Side-chain changes in a minibinder modelled against a plant glutathione S-transferase

A tryptophan stood at one end of the site on the target, a glutathione S-transferase from rosids, offering both a broad aromatic face and a hydrogen-bond donor. The starting design, a helical minibinder of 63 residues, lay against it.

Target sequence: MYDSLRKTWTTKGEEQEAAKKEFFEVLKTLEGQLGDKPFFGGDNFGYVDLSLIPFYCWFYTYETCGKFNVEAECPKFIAWVKRCLQRETVAKALPDGKKVFEFVSVMRTNLGLE

Starting design: PSLDEILEIALNDDSAADLVAERLREYEANPPSFGDMVRHHDWIRLKIAYYDAPERIYARLHQ

Here is the predicted structure of the unmutated complex.
């Protein structure tokens, strides 16, 4: 997942589009694995949920740079994110997505991508 | 032990609490930027695990 996510905001053109496609394929696979469970750990937040939820802090950046909408494509995944954020420990630990974008905007300028 | 092994234990067992706190302090001393996605992702995981184990962390800090 890291490579496809990183390429969404560090590349452009064909490479960026390929990264976007891979990103959505991974998210749709995760939606299938989640099924009807509230968390990947089942009824309770578990290790798999812990390992996935931090990716969300980059989603605003991905959507802005890649010009797509994750909730439109993968609504069950975003519903899962919202359930995780009801936990104070998760909400407290995740950075604001717009602040991540502010940082990435500077980095993209340095790489000649905007 | 790997960070993944520590974190897998820490959500349900306080035996890894000292290791979580120790690793979190290392990250806080030299915080990864948002561009270092792997290390920043790990830092967030450490924070969540740390916040979930307040009694174990409290006891360590007051030794």
């Amino acid at each position: 997942m890291y490579d496809s996510l990183r390429k969404t905001w560090t590349t452009k053109g064909e490479e960026q589009e390929a990264a976007k496609k891979e990103f959505f394929e991974v998210l749709k696979t995760l939606e299938g694995q989640l099924g009807d469970k509230p968390f990947f750990g089942g009824d309770n937040f578990g290790y798999v949920d812990l390992s996935l939820i931090p990716f969300y802090c980059w989603f605003y950046t991905y959507e802005t740079c890649g010009k797509f909408n994750v909730e439109a494509e993968c609504p069950k995944f975003i519903a899962w994110v919202k359930r995780c954020l009801q936990r104070e420990t998760v909400a407290k630990a995740l950075p604001d997505g717009k602040k991540v974008f502010e940082f990435v905007s500077v980095m993209r300028t340095n790489l000649g991508l905007e | 032990p790997s960070l993944d092994e520590i974190l897998e234990i820490a959500l349900n067992d306080d035996s890894a609490a000292d290791l979580v706190a120790e690793r979190l302090r290392e990250y806080e001393a030299n915080p990864p930027s948002f561009g270092d996605m792997v290390r920043h992702h790990d830092w967030i995981r450490l924070k969540i695990a740390y916040y979930d184990a307040p009694e174990r962390i409290y006891a360590r800090l007051h030794q």

All structures and binding outcomes described here were computed by prediction, and none was measured. The binder's third helix ran from that tryptophan, Trp58, past the target's Tyr2, Pro54 and Ala93 to its Arg87, while the first helix rested on the target's Tyr47 and Leu50. Each variant was compared with the parent sequence, meaning the best design up to that point.

The first variant was Ile44→Tyr/Tyr51→Gly, in the binder's third helix. Ile44 had packed on the target's Pro54, Ala93 and Pro95, and Tyr51 on its Thr89, Lys92 and Ala93. The modelled interaction became far weaker, and the starting design remained the parent. No reliable placement of the binder emerged. Crowding by the new ring, or the loss of packing and helix stability with glycine, could each have been responsible.

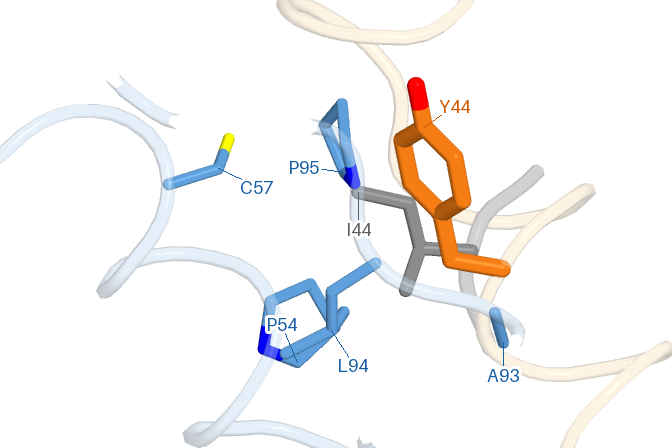
Ile44→Tyr near the target's Pro54, Ala93 and Pro95, with the old side chain gray, the new one orange and target residues blue. In every panel, a dashed line is a polar contact in that particular model; a bond that most other predictions lack is treated as absent in the text.

Val38→Glu replaced a third-helix residue that lay against the target's Tyr2. This strengthened the modelled interaction, and the variant became the parent sequence. Glutamate kept the tyrosine contact and added a salt bridge to the target's Arg6, while the binder's His41 traded a hydrogen bond to the backbone of target Ser51 for one to Trp58. Charge pairing was a plausible contributor, although the neighbouring adjustments may also have counted.

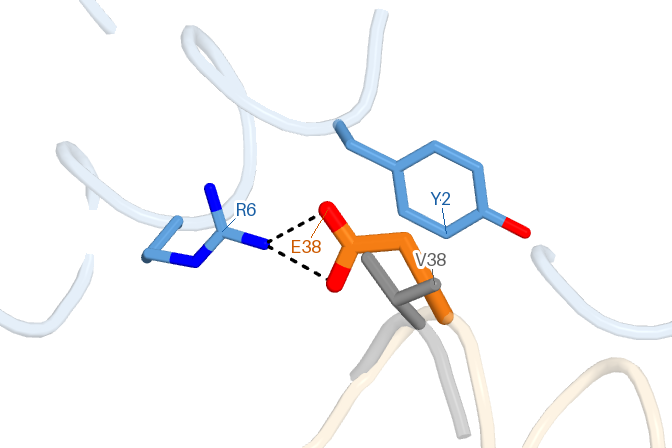
Val38→Glu beside the target's Tyr2 and Arg6.

In Phe34→Thr/Arg45→Met, the binder's loop phenylalanine had covered the target's Trp58, Pro95, Val100 and Phe103, and its third-helix arginine had touched target Leu50 and hydrogen-bonded to Ser51. The modelled interaction was weaker, and the pair was dropped. Threonine reached only Trp58 and Phe103, and methionine kept the packing without the hydrogen bond. Either loss might explain the result.

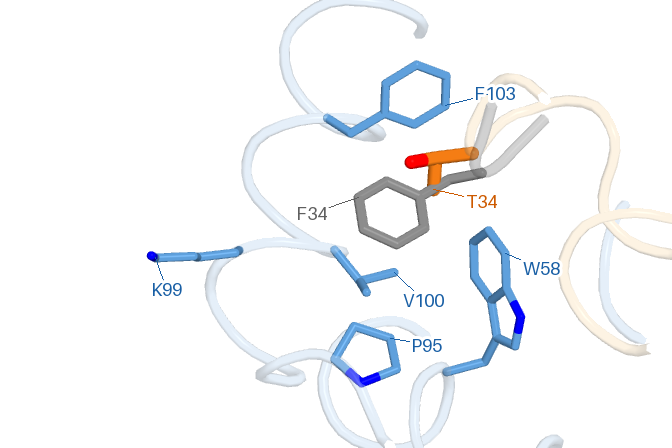
Phe34→Thr among the target's Trp58, Pro95, Val100 and Phe103.

Ile48→Val shortened a third-helix side chain seated on the target's Leu50, Val90 and Ala93. The modelled interaction was essentially unchanged, so isoleucine stayed. Valine gave up Ala93 but held the other contacts, suggesting that a smaller β-branched residue filled this hydrophobic patch adequately.

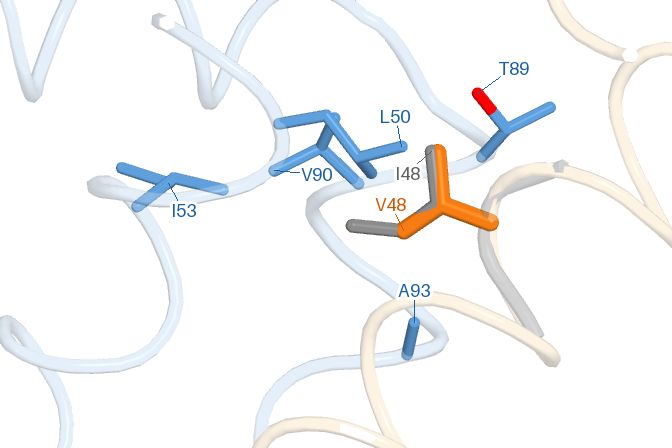
Ile48→Val near the target's Leu50, Val90 and Ala93.

Ile44→Arg/Ile48→Leu altered the same binder position together with the isoleucine lying on the target's Pro54, Ala93, Leu94 and Pro95. A weaker modelled interaction followed, and neither change was kept. Arginine exchanged packing on Ala93 for a hydrogen bond to its backbone, leucine additionally reached target Pro54, and the binder's Leu7 left target Leu50. A charge on this nonpolar surface may have been costly, but so may leucine's different shape.

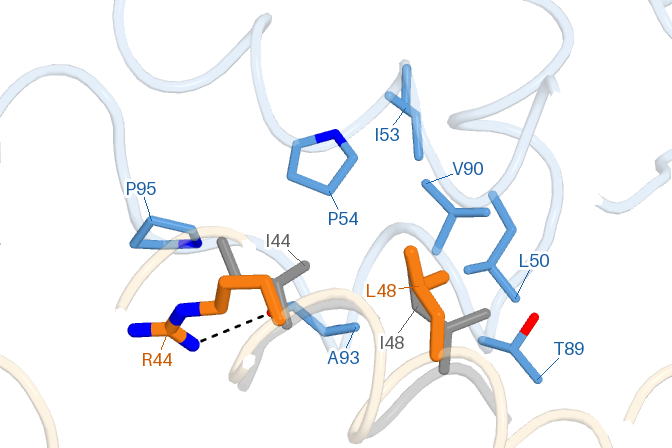
Ile44→Arg/Ile48→Leu with the target's Leu50, Pro54, Val90, Ala93 and Pro95.

Leu3→Ile concerned a residue in the binder's first helix with no lasting contact to the target. It made no appreciable difference to the modelled interaction and was not adopted. Isoleucine also stayed clear of the target, as might be expected of a conservative exchange outside the interface.

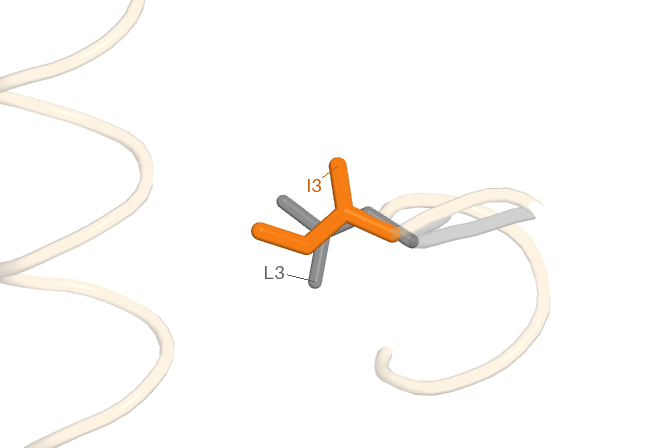
Leu3→Ile, with no target residue near enough to be shown.

Trp43→Tyr changed a third-helix residue that likewise made no persistent target contact. The modelled interaction weakened, and tryptophan was retained. Tyrosine made no contact either, but the binder's Phe34 and His40 rearranged around target Trp58, and His41 lost its hydrogen bond to that residue. Any effect was presumably indirect.

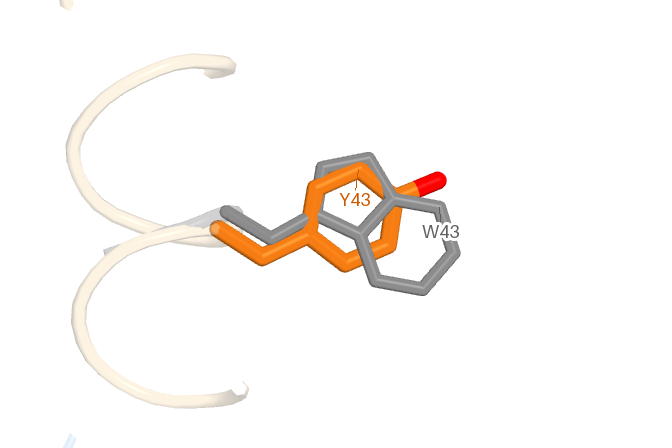
Trp43→Tyr, with no target residue within drawing distance.

Asp4→Tyr/Glu38→His replaced the binder's first-helix aspartate, hydrogen-bonded to target Tyr47, and the glutamate that touched target Tyr2 and paired with Arg6. The variant gave a weaker modelled interaction and was set aside. Both new rings packed on the respective tyrosines, but the hydrogen bond and salt bridge were gone, and the binder's Arg45 switched hydrogen-bond partners. The polar losses were a possible cause, though their shares could not be separated.

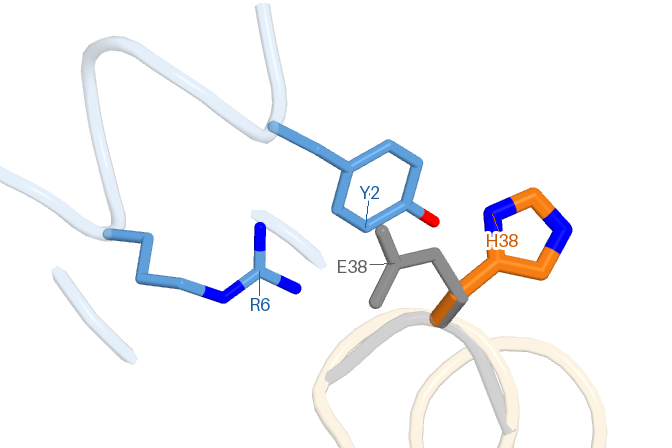
Glu38→His next to the target's Tyr2 and Arg6.

Ala49→Ser/Pro54→Gly involved two residues of the binder's third helix, neither in steady contact with the target. The modelled interaction grew stronger, and both changes passed into the parent sequence. The new residues remained off the interface, yet the binder's Ile48 gained the target's Phe45 and Glu55 reached its Thr89, while some contacts with target Leu50 and Trp58 lapsed. Removing a proline may have let the helix settle differently, but neither change was tested alone.

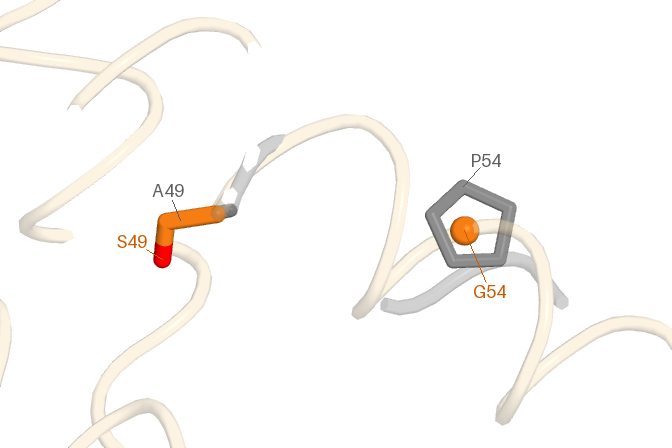
Ala49→Ser/Pro54→Gly, with no target residue close enough to appear.

Trp43→Tyr was then made in this new parent, where the binder's tryptophan still had no steady target contact. The modelled interaction stayed about level, and the change was not carried forward. Tyrosine again lay off the interface, while the binder's Lys47 gained a hydrogen bond to the backbone of target Ala93 and Ile48 left Phe45. The cost of this change apparently depended on the surrounding sequence.

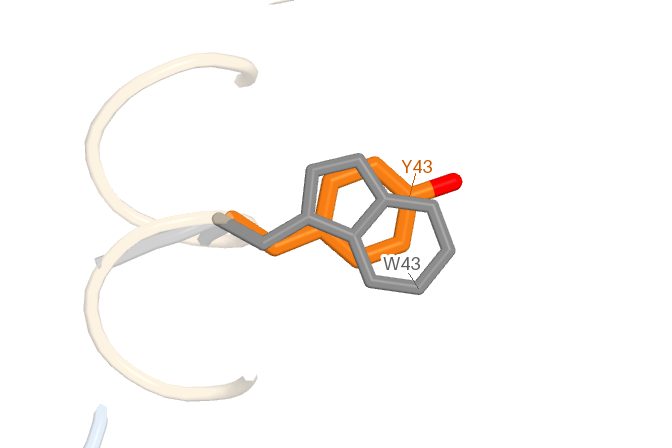
Trp43→Tyr in the updated parent, with no target residue near enough to draw.

Glu8→Trp put a large ring where the binder's first-helix glutamate had leaned on the target's Tyr47. Little changed in the strength of the modelled interaction, and the parent stood. Tryptophan leaned on the same tyrosine and found no further partner, so its extra surface probably went unused.

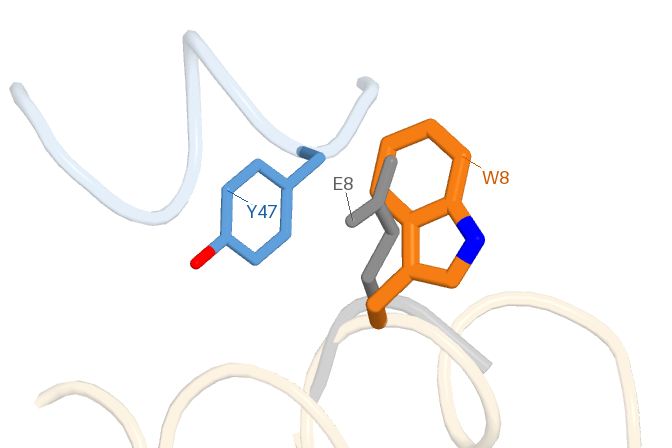
Glu8→Trp against the target's Tyr47.

Ile48→Met exchanged the binder residue now nestled among the target's Phe45, Leu50, Val90 and Ala93. The modelled interaction was far weaker, and the change was rejected. The binder could no longer be positioned with confidence. Since valine had been tolerated, this patch seemed to need a compact, branched shape more than hydrophobicity alone.

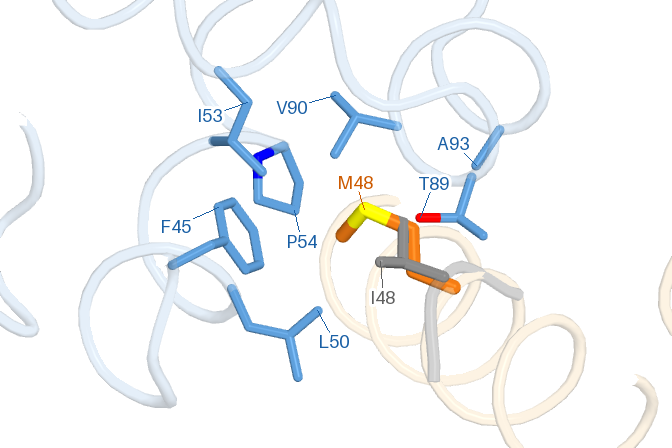
Ile48→Met among the target's Phe45, Leu50, Val90 and Ala93.

Glu8→Leu returned to the binder's glutamate on target Tyr47. The modelled interaction was neither clearly stronger nor clearly weaker, and glutamate remained. Leucine made the same contact. With acidic, aromatic and aliphatic residues performing alike, this position appeared undemanding.

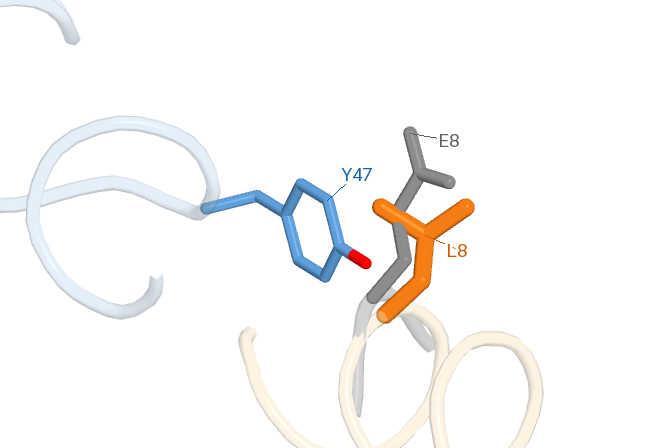
Glu8→Leu against the target's Tyr47.

Met37→Pro altered a residue early in the binder's third helix that spanned the target's Tyr2, Leu5, Arg6, Trp9 and Trp58. It greatly weakened the modelled interaction and was discarded. Proline touched only Tyr2 and Trp58, and the binder's Leu7, Glu8 and Leu11 lost contacts at the other side of the site. The short ring probably could not fill the space that methionine had, and may also have distorted the helix.

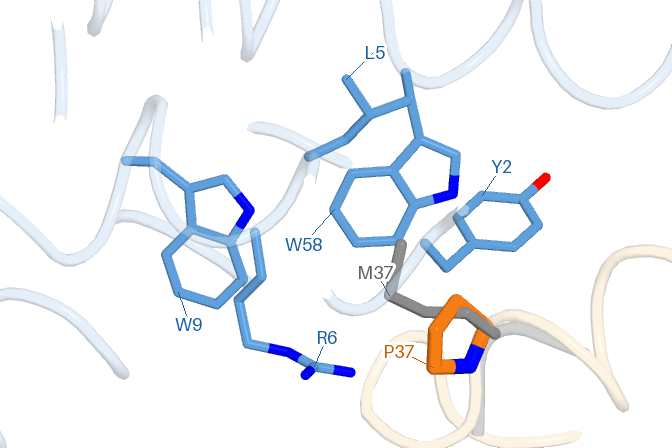
Met37→Pro with the target's Tyr2, Leu5, Arg6, Trp9 and Trp58.

Asp52→Glu lengthened a third-helix side chain that formed a salt bridge with target Arg87 and a hydrogen bond with Thr89. A much weaker modelled interaction resulted, so aspartate was kept. Glutamate preserved both bonds, leaving no local explanation, but the binder's Leu7, Glu8 and Leu11 again lost contacts. Accommodating the extra methylene may have shifted the whole binder.

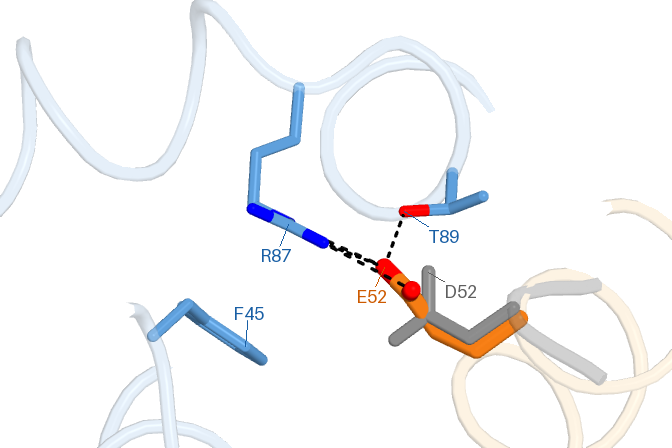
Asp52→Glu near the target's Arg87 and Thr89.

Ile44→Leu substituted an isomer for the binder residue resting on the target's Pro54, Ala93, Leu94 and Pro95. The modelled interaction weakened sharply, and the parent was retained. Leucine missed Ala93, while the binder's Leu11 left target Tyr47 and Ile48 left Phe45. A close fit to isoleucine's shape would account for this, and would agree with the variants containing tyrosine or arginine here.

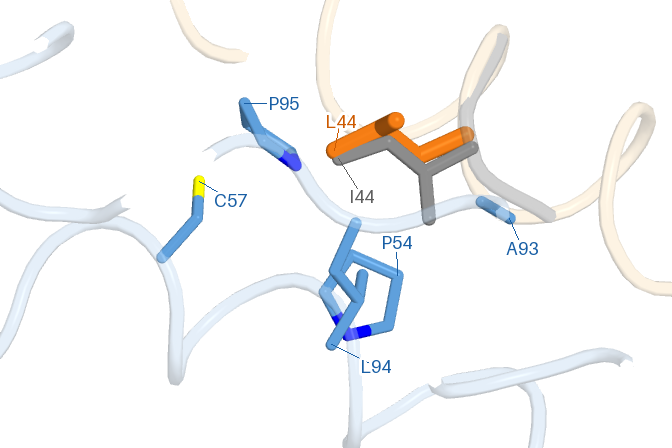
Ile44→Leu over the target's Pro54, Ala93, Leu94 and Pro95.

In Leu11→Ala/Glu38→Gln, the binder's leucine had touched target Gly46 and Tyr47, and its glutamate had touched Tyr2 and paired with Arg6, while lying near the like-charged target Asp3. The modelled interaction held roughly steady, and the pair was not adopted. Alanine kept Tyr47, which the binder's Leu7 now also reached, and glutamine merely grazed Tyr2. The salt bridge thus seemed dispensable in this setting, perhaps because repulsion from Asp3 disappeared with it.

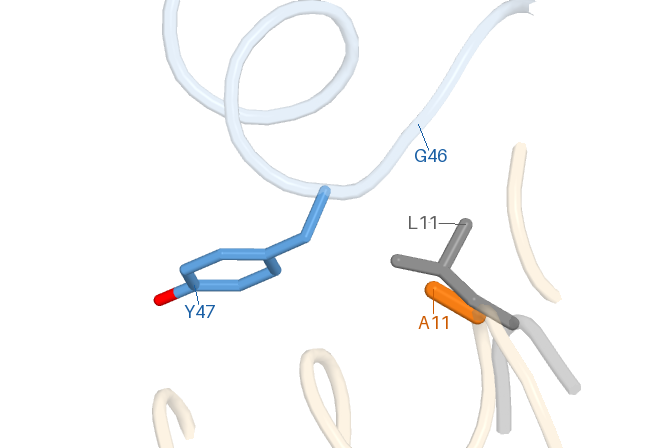
Leu11→Ala beside the target's Gly46 and Tyr47.

His40→Asp/Arg45→Glu introduced two acids into the binder's third helix, where histidine had brushed target Pro95 and arginine had packed on Leu50 and hydrogen-bonded to Ser51. The modelled interaction became much weaker, and both changes were dropped. Aspartate lay against target Trp58, and glutamate kept Leu50 but lost Ser51. Placing carboxylates against largely nonpolar surface was probably unfavorable, as was losing the hydrogen bond, though neither change could be blamed alone.

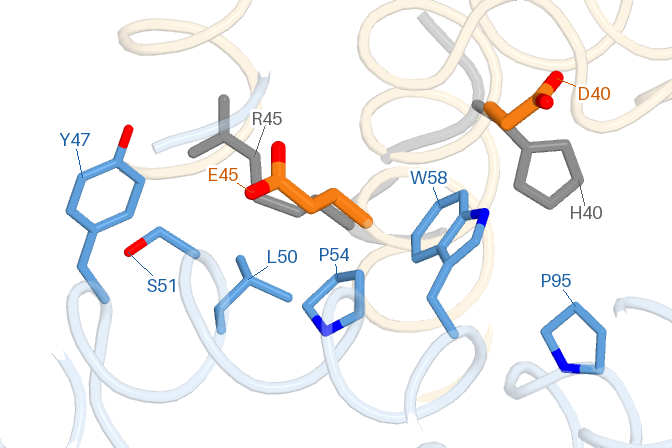
His40→Asp/Arg45→Glu with the target's Leu50, Ser51, Trp58 and Pro95.

Ala17→Phe enlarged a residue in the binder's second helix that had no regular contact with the target. The modelled interaction became stronger, and this variant took over as the parent sequence. Phenylalanine did not engage the target either, but the binder's His41 regained its hydrogen bond to Trp58 in place of one to the Ser51 backbone, and Ile48 left target Phe45. Better packing within the binder was conceivable, but the contacts did not establish a cause.

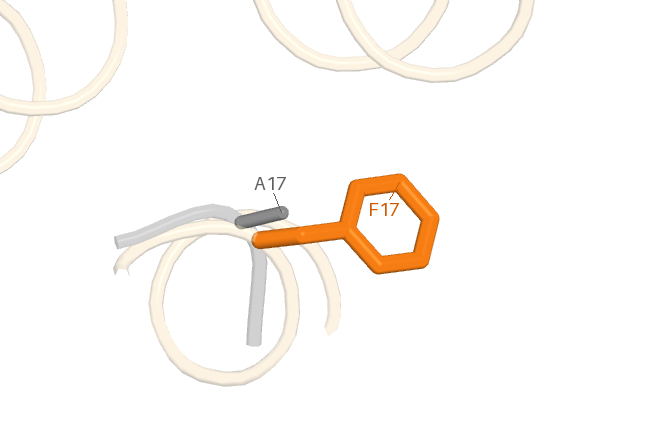
Ala17→Phe, with no target residue close enough to be included.

That variant was the best design overall. It carried Ala17→Phe/Val38→Glu/Ala49→Ser/Pro54→Gly, its interface was predicted with confidence, and its modelled interaction was far stronger than that of the starting design.

Final design: PSLDEILEIALNDDSAFDLVAERLREYEANPPSFGDMERHHDWIRLKISYYDAGERIYARLHQ

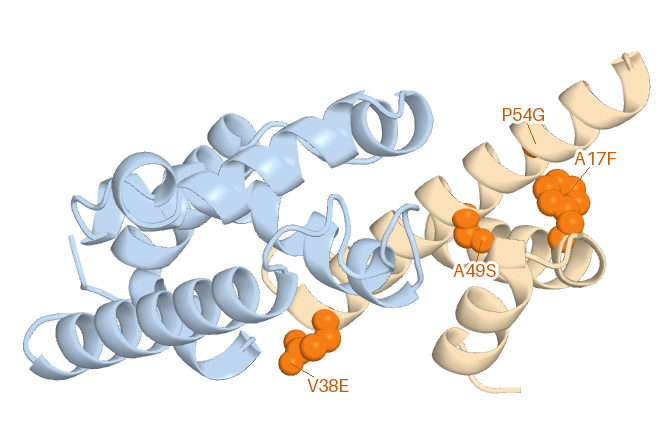
The final complex, with the target pale blue, the binder pale orange and the side chains that differ from the starting design as orange spheres.

Taken together, the predictions favored a binder whose third helix fitted the target's nonpolar surface closely. They favored isoleucine at binder position 44, over the target's Pro54 and Ala93 to Pro95, and isoleucine or valine at 48, on its Leu50 and Val90. Position 37 suited a long hydrophobic side chain such as methionine, reaching target Leu5, Trp9 and Trp58, and position 52 suited the short acid aspartate, facing target Arg87 and Thr89. Glutamate at 38, beside target Arg6, was preferred to valine, although its charge did not appear essential. The binder's Phe34, Arg45 and Tyr51 seemed worth preserving, on the evidence of paired changes only, and His41, which bonded to target Tyr2 and Trp58 in the final design, was never varied.

The predictions allowed more freedom at binder positions 3, 8 and 11, and also favored certain changes outside the interface, at 17 and at 49 and 54 together. They weighed against proline at 37, methionine at 48, paired acids at 40 and 45, and even such conservative exchanges as leucine at 44 or glutamate at 52, where this target appeared to demand a particular side-chain shape and length.